Changing a nanobody against a RelE/StbE toxin

The target is a type II toxin-antitoxin system mRNA interferase toxin of the RelE/StbE family, from Levilactobacillus: MTYGRIWIMRIKSSPLFSRQYKRLEKKHFPVKLIQPAVTAIVIQDKLALRRLHDHALHNNWAGFRELHPAGKLDNWIMIYNIIEDDGLVLTLVQTGDHKNVLGI

The starting nanobody, numbered sequentially rather than by an antibody scheme, is: EVQLAESGGGLVEPGGSLRLSCAASGRTSSILLMGWGRQAPGKQRELVATIFNDGSTIYVDSVKGRFTISRDNAKNTVYLQMNSLKPEDTAVYYCNAFYRVAELEYIFSWGQGTQVTVSS

Predicted complex (target, then binder):
Amino acid sequence: MTYGRIWIMRIKSSPLFSRQYKRLEKKHFPVKLIQPAVTAIVIQDKLALRRLHDHALHNNWAGFRELHPAGKLDNWIMIYNIIEDDGLVLTLVQTGDHKNVLGI
Amino acid sequence: EVQLAESGGGLVEPGGSLRLSCAASGRTSSILLMGWGRQAPGKQRELVATIFNDGSTIYVDSVKGRFTISRDNAKNTVYLQMNSLKPEDTAVYYCNAFYRVAELEYIFSWGQGTQVTVSS
Repeated sequence: MTYGRIWIMRIKSSPLFSRQYKRLEKKHFPVKLIQPAVTAIVIQDKLALRRLHDHALHNNWAGFRELHPAGKLDNWIMIYNIIEDDGLVLTLVQTGDHKNVLGI
Repeated sequence: EVQLAESGGGLVEPGGSLRLSCAASGRTSSILLMGWGRQAPGKQRELVATIFNDGSTIYVDSVKGRFTISRDNAKNTVYLQMNSLKPEDTAVYYCNAFYRVAELEYIFSWGQGTQVTVSS
């Protein structure tokens, strides 16, 4: 998906993502790094997304993407997609430990 | 909604300085962060600097030590102080804001941009 200039982008968080975010926050993860990661997605900052290890998921997760908000190949991931819901919407799907979110 | 108005761009020689400003209006109490991005001719857009409500900041490596983002909460205005400017910093600079509109819904918005040109 290629974005030109965007004045406004809608973002939705799944209820599960919201609960996982709060859980990570209580565990003292640097959850504020999720917001710059979302910004990188919205503006399609390819250099930032590369540093976040952004990539497409496959098989049961086809159509979704993941990245690492801390910019490290650690266990903390964020899963998202862009959907059509009265326009294009960025959906934040899950976040947390790679094993617990993806089962691997 | 949040509206953003950028100013402060211009032409400057290498080694010079500029200060960009971005005034936010509207639902400013819902803002979670503000920041700056840029896009050079023929290049992809990139994040430059972000400031959070708690005052913490994040910078892209290429500007660390040269650029400073700051916020005046009373004016709902963020600034980008750009020092030691290089030709590589030539770009349109866009202010952005990320704000909450509902329990599970957010908006990212940005301004129209301000041109910064660094050349001899």

Every structure and every change in binding described here is a computer prediction, not a measurement.

We begin with the starting nanobody as our template and change Ile58 to Leu. This CDR2 residue rests against the target's Pro36. The predicted effect is neutral. Leucine keeps that contact, as we might expect of a similarly sized hydrophobic side chain, although the binder's Trp110 loses a hydrogen bond to the backbone of target Ile6. We keep the template.

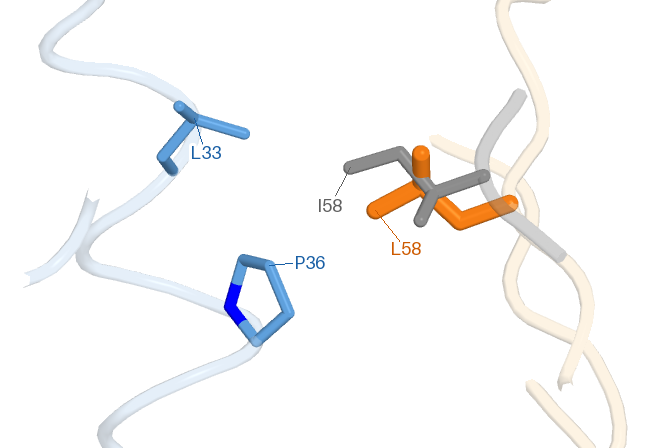
Ile58 to Leu near target Leu33 and Pro36, with the old side chain gray, the new one orange and target residues blue. Only one of the repeated predictions is pictured each time, with dashes for its possible hydrogen bonds; the description keeps to bonds found in a majority of the models.

Now to CDR3, and Phe108 to Trp. The phenylalanine makes a backbone hydrogen bond with Met9 in a target strand, while its ring lies against Thr39, Val42 and Ile43 of a target helix. Here the predicted effect is negative. The mutant cannot be placed reliably on the target, so we have no new contacts to read. Perhaps the larger ring does not fit between strand and helix.

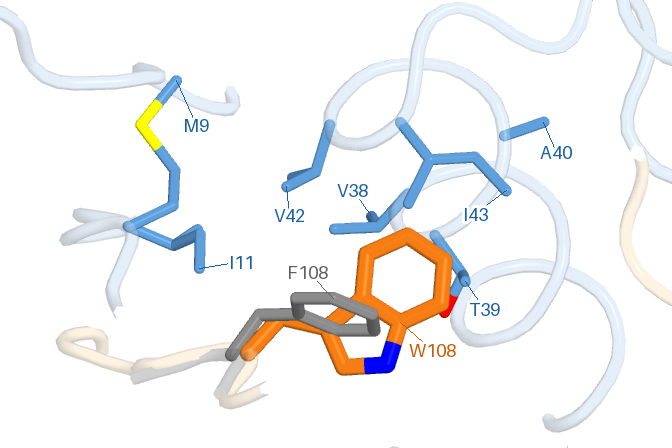
Phe108 to Trp, overlaid on the template's pose, with target Met9, Thr39, Val42 and Ile43.

What about Phe108 to Ser, a small polar group in place of the ring that meets that helix? The predicted effect is strongly negative, again with no dependable binding position. Serine could in principle make the same backbone bond, so the likely problem is the loss of hydrophobic packing.

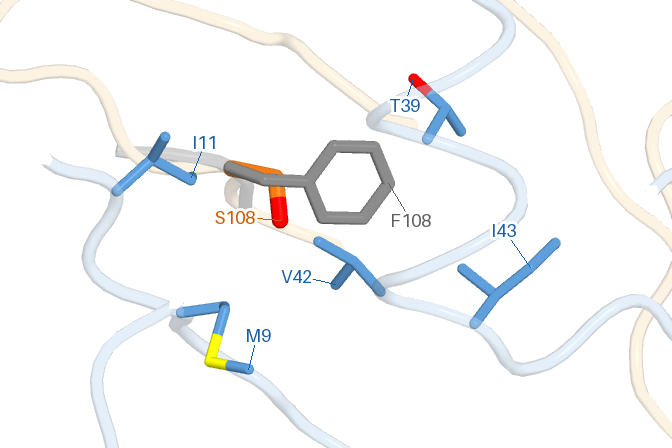
Phe108 to Ser, overlaid on the template's pose, with target Met9, Thr39, Val42 and Ile43.

With Phe108 to Met, a flexible hydrophobic chain replaces the ring beside target Val42 and Ile43. This has a large negative predicted effect, and the complex is uncertain. Being hydrophobic is apparently not enough; the flat, rigid shape may matter too.

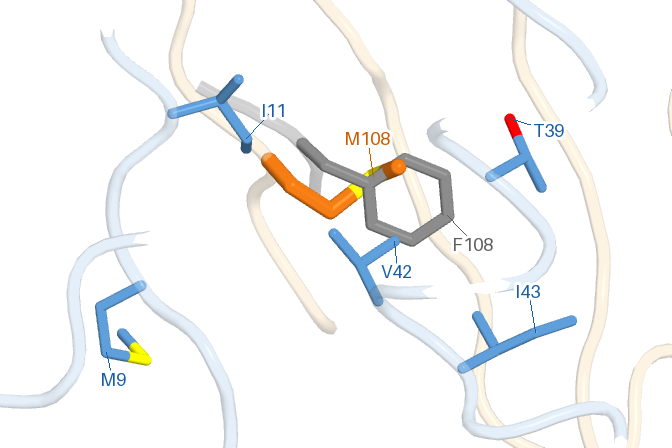
Phe108 to Met, with target Met9, Ile11, Thr39, Val42 and Ile43.

Phe108 to Gly removes the helix-facing side chain altogether. The predicted effect is sharply negative, and no reliable arrangement emerges. Glycine probably leaves a gap and loosens the backbone that pairs with target Met9. None of these changes at 108 is kept.

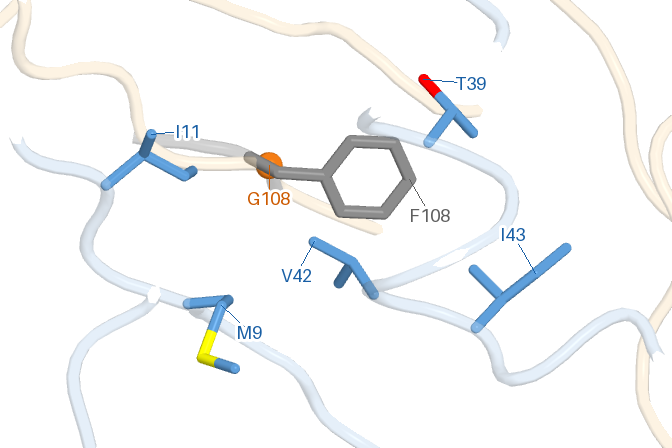
Phe108 to Gly, overlaid on the template's pose, with target Met9, Thr39, Val42 and Ile43.

Elsewhere in CDR3, we change Phe98 to His. The original ring touches the target's Ile11 and Gln35. The prediction shows a negative effect, so the template stands. We cannot trust the mutant's placement, but histidine is much more polar than phenylalanine and may be a poor neighbor for an isoleucine.

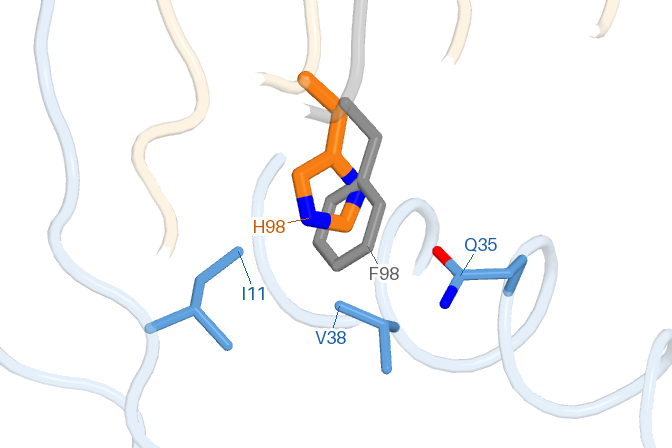
Phe98 to His, with target Ile11, Gln35 and Val38.

In CDR1 we try Leu32 to Phe, at a position that has no consistent contact with the target. The predicted effect is strongly positive, and this mutant becomes the template. The new ring lies against target Gln35, and the nanobody shifts. Its Leu33 moves from Gln35 to the target's Ile43, and its Arg45 from Ile43 to Trp7. Binder Leu47 picks up target Gln44, while the binder's own Gln44 leaves target Lys46. The gain may owe more to this new seating than to the ring's own contact.

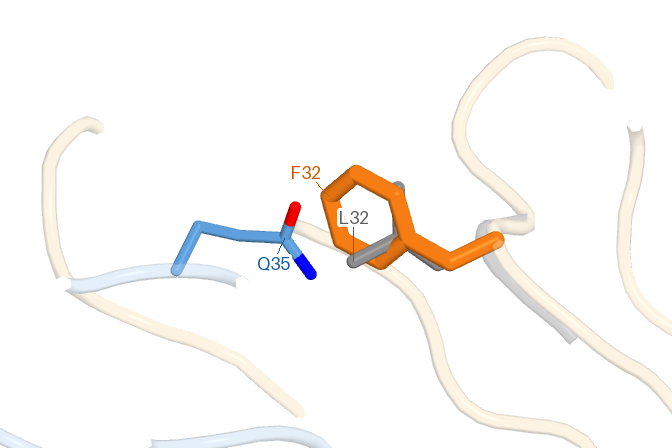
Leu32 to Phe beside target Gln35, with the old binder overlaid on the new pose.

The next mutant combines Phe98 to Gly, Phe108 to Arg and Ser109 to Thr, all in CDR3. In the current template, Phe98 contacts target Ile11, Thr39 and Val42. Phe108 touches Tyr3 and Val42 and still pairs with Met9, while Ser109 only grazes Trp7 and Ile8. Together they have a strongly negative predicted effect, and we discard them. The binding position is unresolved. Losing both rings from a hydrophobic surface is a plausible cause, but we cannot assign blame to any one change.

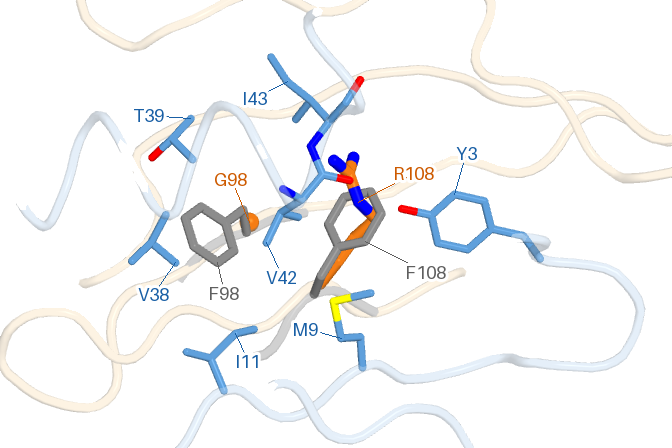
Phe108 to Arg and Phe98 to Gly, overlaid on the template's pose, with target Met9, Ile11, Thr39 and Val42.

Back in CDR1, we change the binder's Leu33 to Asn. The leucine sits against target Ile43. The predicted effect is negative, and large. Asparagine forms a hydrogen bond with target Gln35, but the nanobody slides: its Phe32 leaves Gln35, and its Phe52 trades Ile43 for Gln35 and Pro36. The new bond seems poor compensation for the hydrophobic cover over Ile43, and we keep leucine.

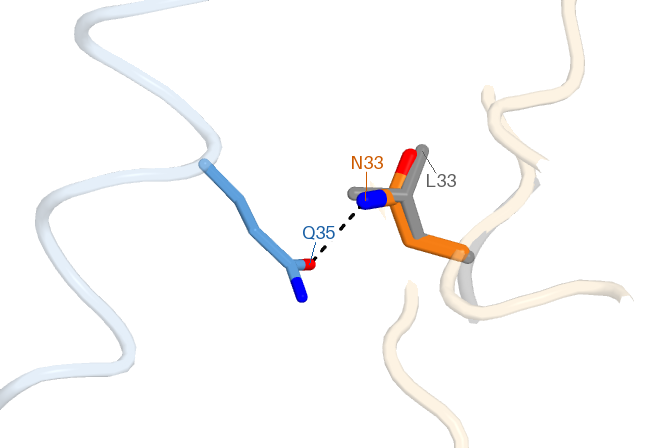
Leu33 to Asn beside target Gln35, with the old binder overlaid on the new pose.

Phe108 to Tyr adds just a hydroxyl to the ring that touches target Tyr3 and Val42. The predicted effect is strongly negative, with no trustworthy complex, so phenylalanine stays. The hydroxyl may crowd the site or be buried without a partner. Taken with the other substitutions, this suggests a close fit for both shape and polarity.

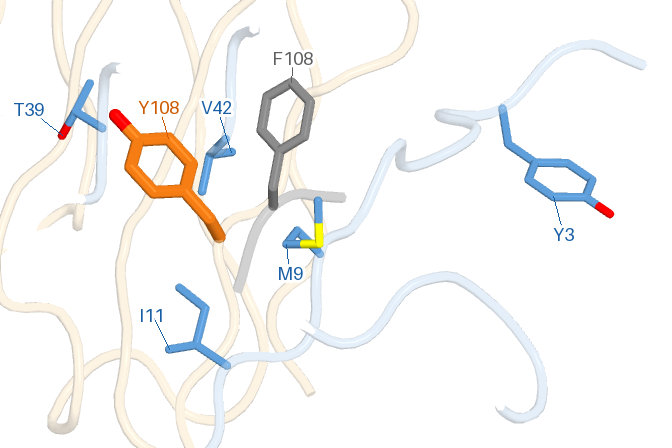
Phe108 to Tyr, with target Tyr3, Met9, Ile11, Thr39 and Val42.

Now consider Leu104 to Arg, in CDR3. The leucine nestles against Phe17 and Tyr21 on another target helix. We get a large negative predicted effect and set the mutant aside. Arginine instead lies along target Ser13, Ser14 and Pro15, with a backbone hydrogen bond to Ser13. The whole nanobody shifts, and its Leu33 and Leu47 both lose target Ile43. That aromatic patch probably suits a compact hydrophobic side chain better than a long charged one.

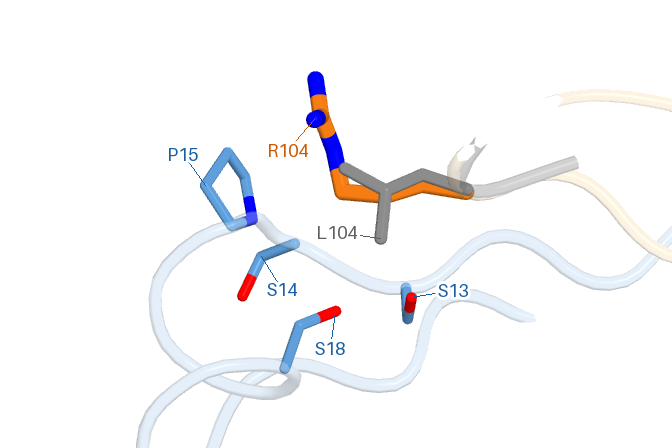
Leu104 to Arg with target Ser13, Ser14, Pro15 and Ser18, the old binder overlaid on the new pose.

Next door, Glu105 to Asp shortens a side chain that only brushes target Ile11 and Lys12. The predicted effect is positive, giving us a new template. Aspartate hydrogen bonds to both the backbone and the side chain of target Ser13, and the binder's Leu104 gains contact with Ser13 and Ser18. The shorter reach probably puts the carboxylate where it can secure the loop. That apparently outweighs any cost of binder Glu103 coming near the like charge of target Glu25.

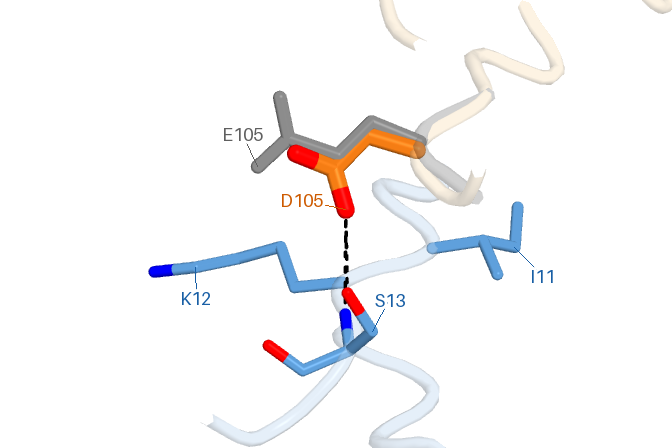
Glu105 to Asp, with target Ile11, Lys12 and Ser13.

We then combine Phe98 to Val, Asp105 to Val and Tyr106 to Leu. Phe98 touches target Thr39 and Val42, and Asp105 holds Ser13. Tyr106, also in CDR3, pairs its backbone with target Ile11 and lies against Ile11, Gln35 and Val38. For this set the predicted effect is strongly negative, and the template remains. No reliable placement is found. Valine cannot make aspartate's side-chain hydrogen bonds, and both aromatic positions shrink, so any or all of these could be responsible.

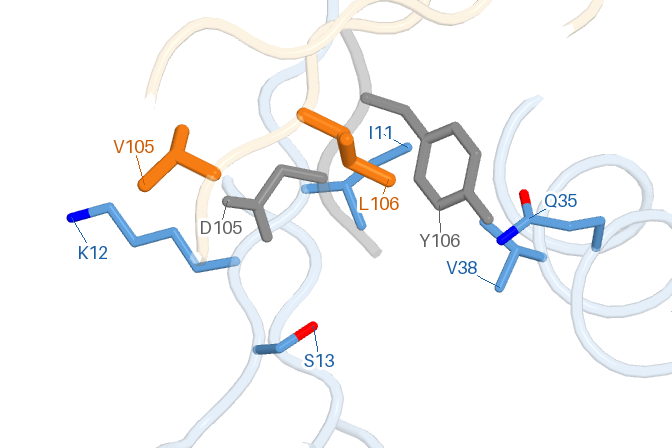
Tyr106 to Leu and Asp105 to Val, with target Ile11, Lys12, Ser13, Gln35 and Val38.

Another mutant carries Phe32 to Leu, Ile58 to Lys and Tyr99 to Trp. Phe32 rests on target Gln35, Ile58 now only skims target Ile43 and Asp45, and Tyr99, in CDR3, has no lasting target contact. The combined predicted effect is positive, and all three changes enter the template. Lys58 forms a salt bridge with Asp45, and the binder's Glu103 now touches and hydrogen bonds to target Tyr21. Trp99 makes no consistent contact either. The restored Leu32 stays on Gln35, so that contact does not require a ring in this setting. The salt bridge is an appealing explanation, but no mutant tests it alone.

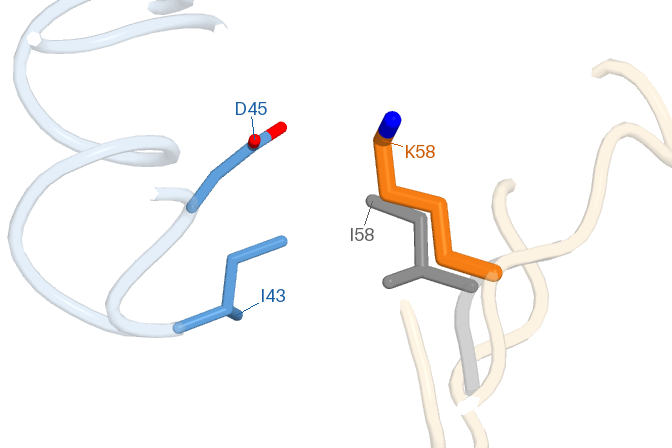
Ile58 to Lys, with target Ile43 and Asp45.

Ser109 to Asp puts a charge on a CDR3 residue that lightly touches target Trp7 and Ile8. In the prediction, the effect is neutral. Aspartate contacts target Met9, while the binder's Trp110 loses its backbone hydrogen bond with Trp7. Gain and loss may roughly cancel, and we retain serine.

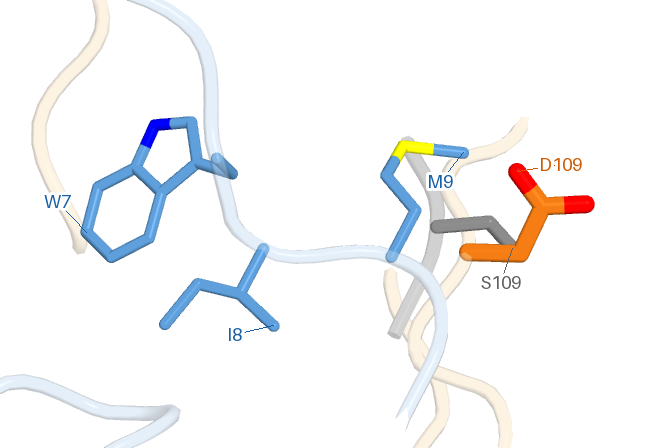
Ser109 to Asp, with target Trp7, Ile8 and Met9.

With Phe98 to Leu, we replace the ring that lies against target Ile11, Thr39 and Val42. The predicted effect is negligible, and the template is unchanged. Leucine keeps only Val42, but the binder's Leu33 and Phe52 reach target Thr39, and its Thr50 reaches Ile43. Neighbors seem to compensate. Set beside histidine in the earlier template, this suggests that hydrophobic bulk matters more here than a ring.

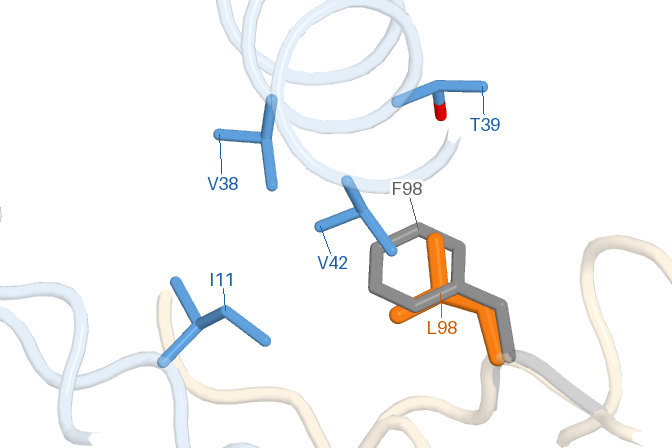
Phe98 to Leu, with target Ile11, Val38, Thr39 and Val42.

The best design overall is therefore the template with Lys58, Trp99 and Asp105, its position 32 back at the original leucine. It has a confidently modelled interface and a strongly positive predicted effect relative to the start.

Its sequence is: EVQLAESGGGLVEPGGSLRLSCAASGRTSSILLMGWGRQAPGKQRELVATIFNDGSTKYVDSVKGRFTISRDNAKNTVYLQMNSLKPEDTAVYYCNAFWRVAELDYIFSWGQGTQVTVSS

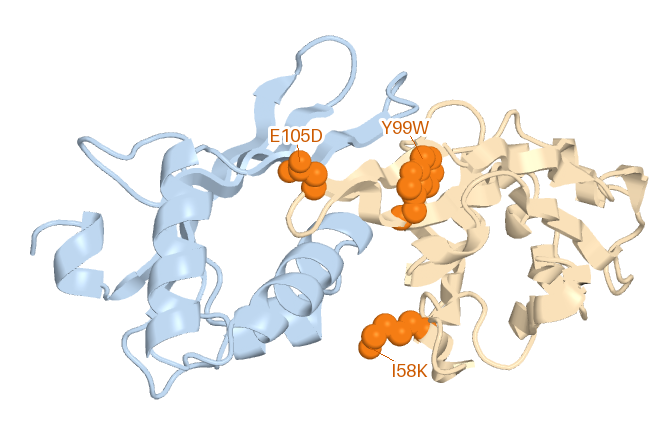
The whole final complex, with the target pale blue, the binder pale orange and side chains that differ from the start as orange spheres.

So what does this target want? The predictions favor a binder that runs along its strand, with the backbones of Tyr106, Phe108 and Trp110 pairing with target Ile11, Met9 and Trp7, while hydrophobic side chains cover the neighboring helix. Position 108, against target Val42, is the most demanding we have seen: every alternative to phenylalanine fares worse. Position 98 favors a sizeable hydrophobic residue, phenylalanine or leucine. Leucine suits position 33, joining binder Leu47 and Phe52 over target Ile43, and position 104, against target Phe17 and Tyr21. At 32, either leucine or phenylalanine can meet target Gln35.

Around that core, the predictions favor polar groups with well-placed partners: a short aspartate at 105 for target Ser13 and, less certainly, a lysine at 58 for target Asp45. They argue against polar or charged replacements at 33, 98, 104 and 108, and against stripping several aromatic side chains from CDR3 at once. Here, a new hydrogen bond is not predicted to repay the loss of the hydrophobic contacts that seat the nanobody.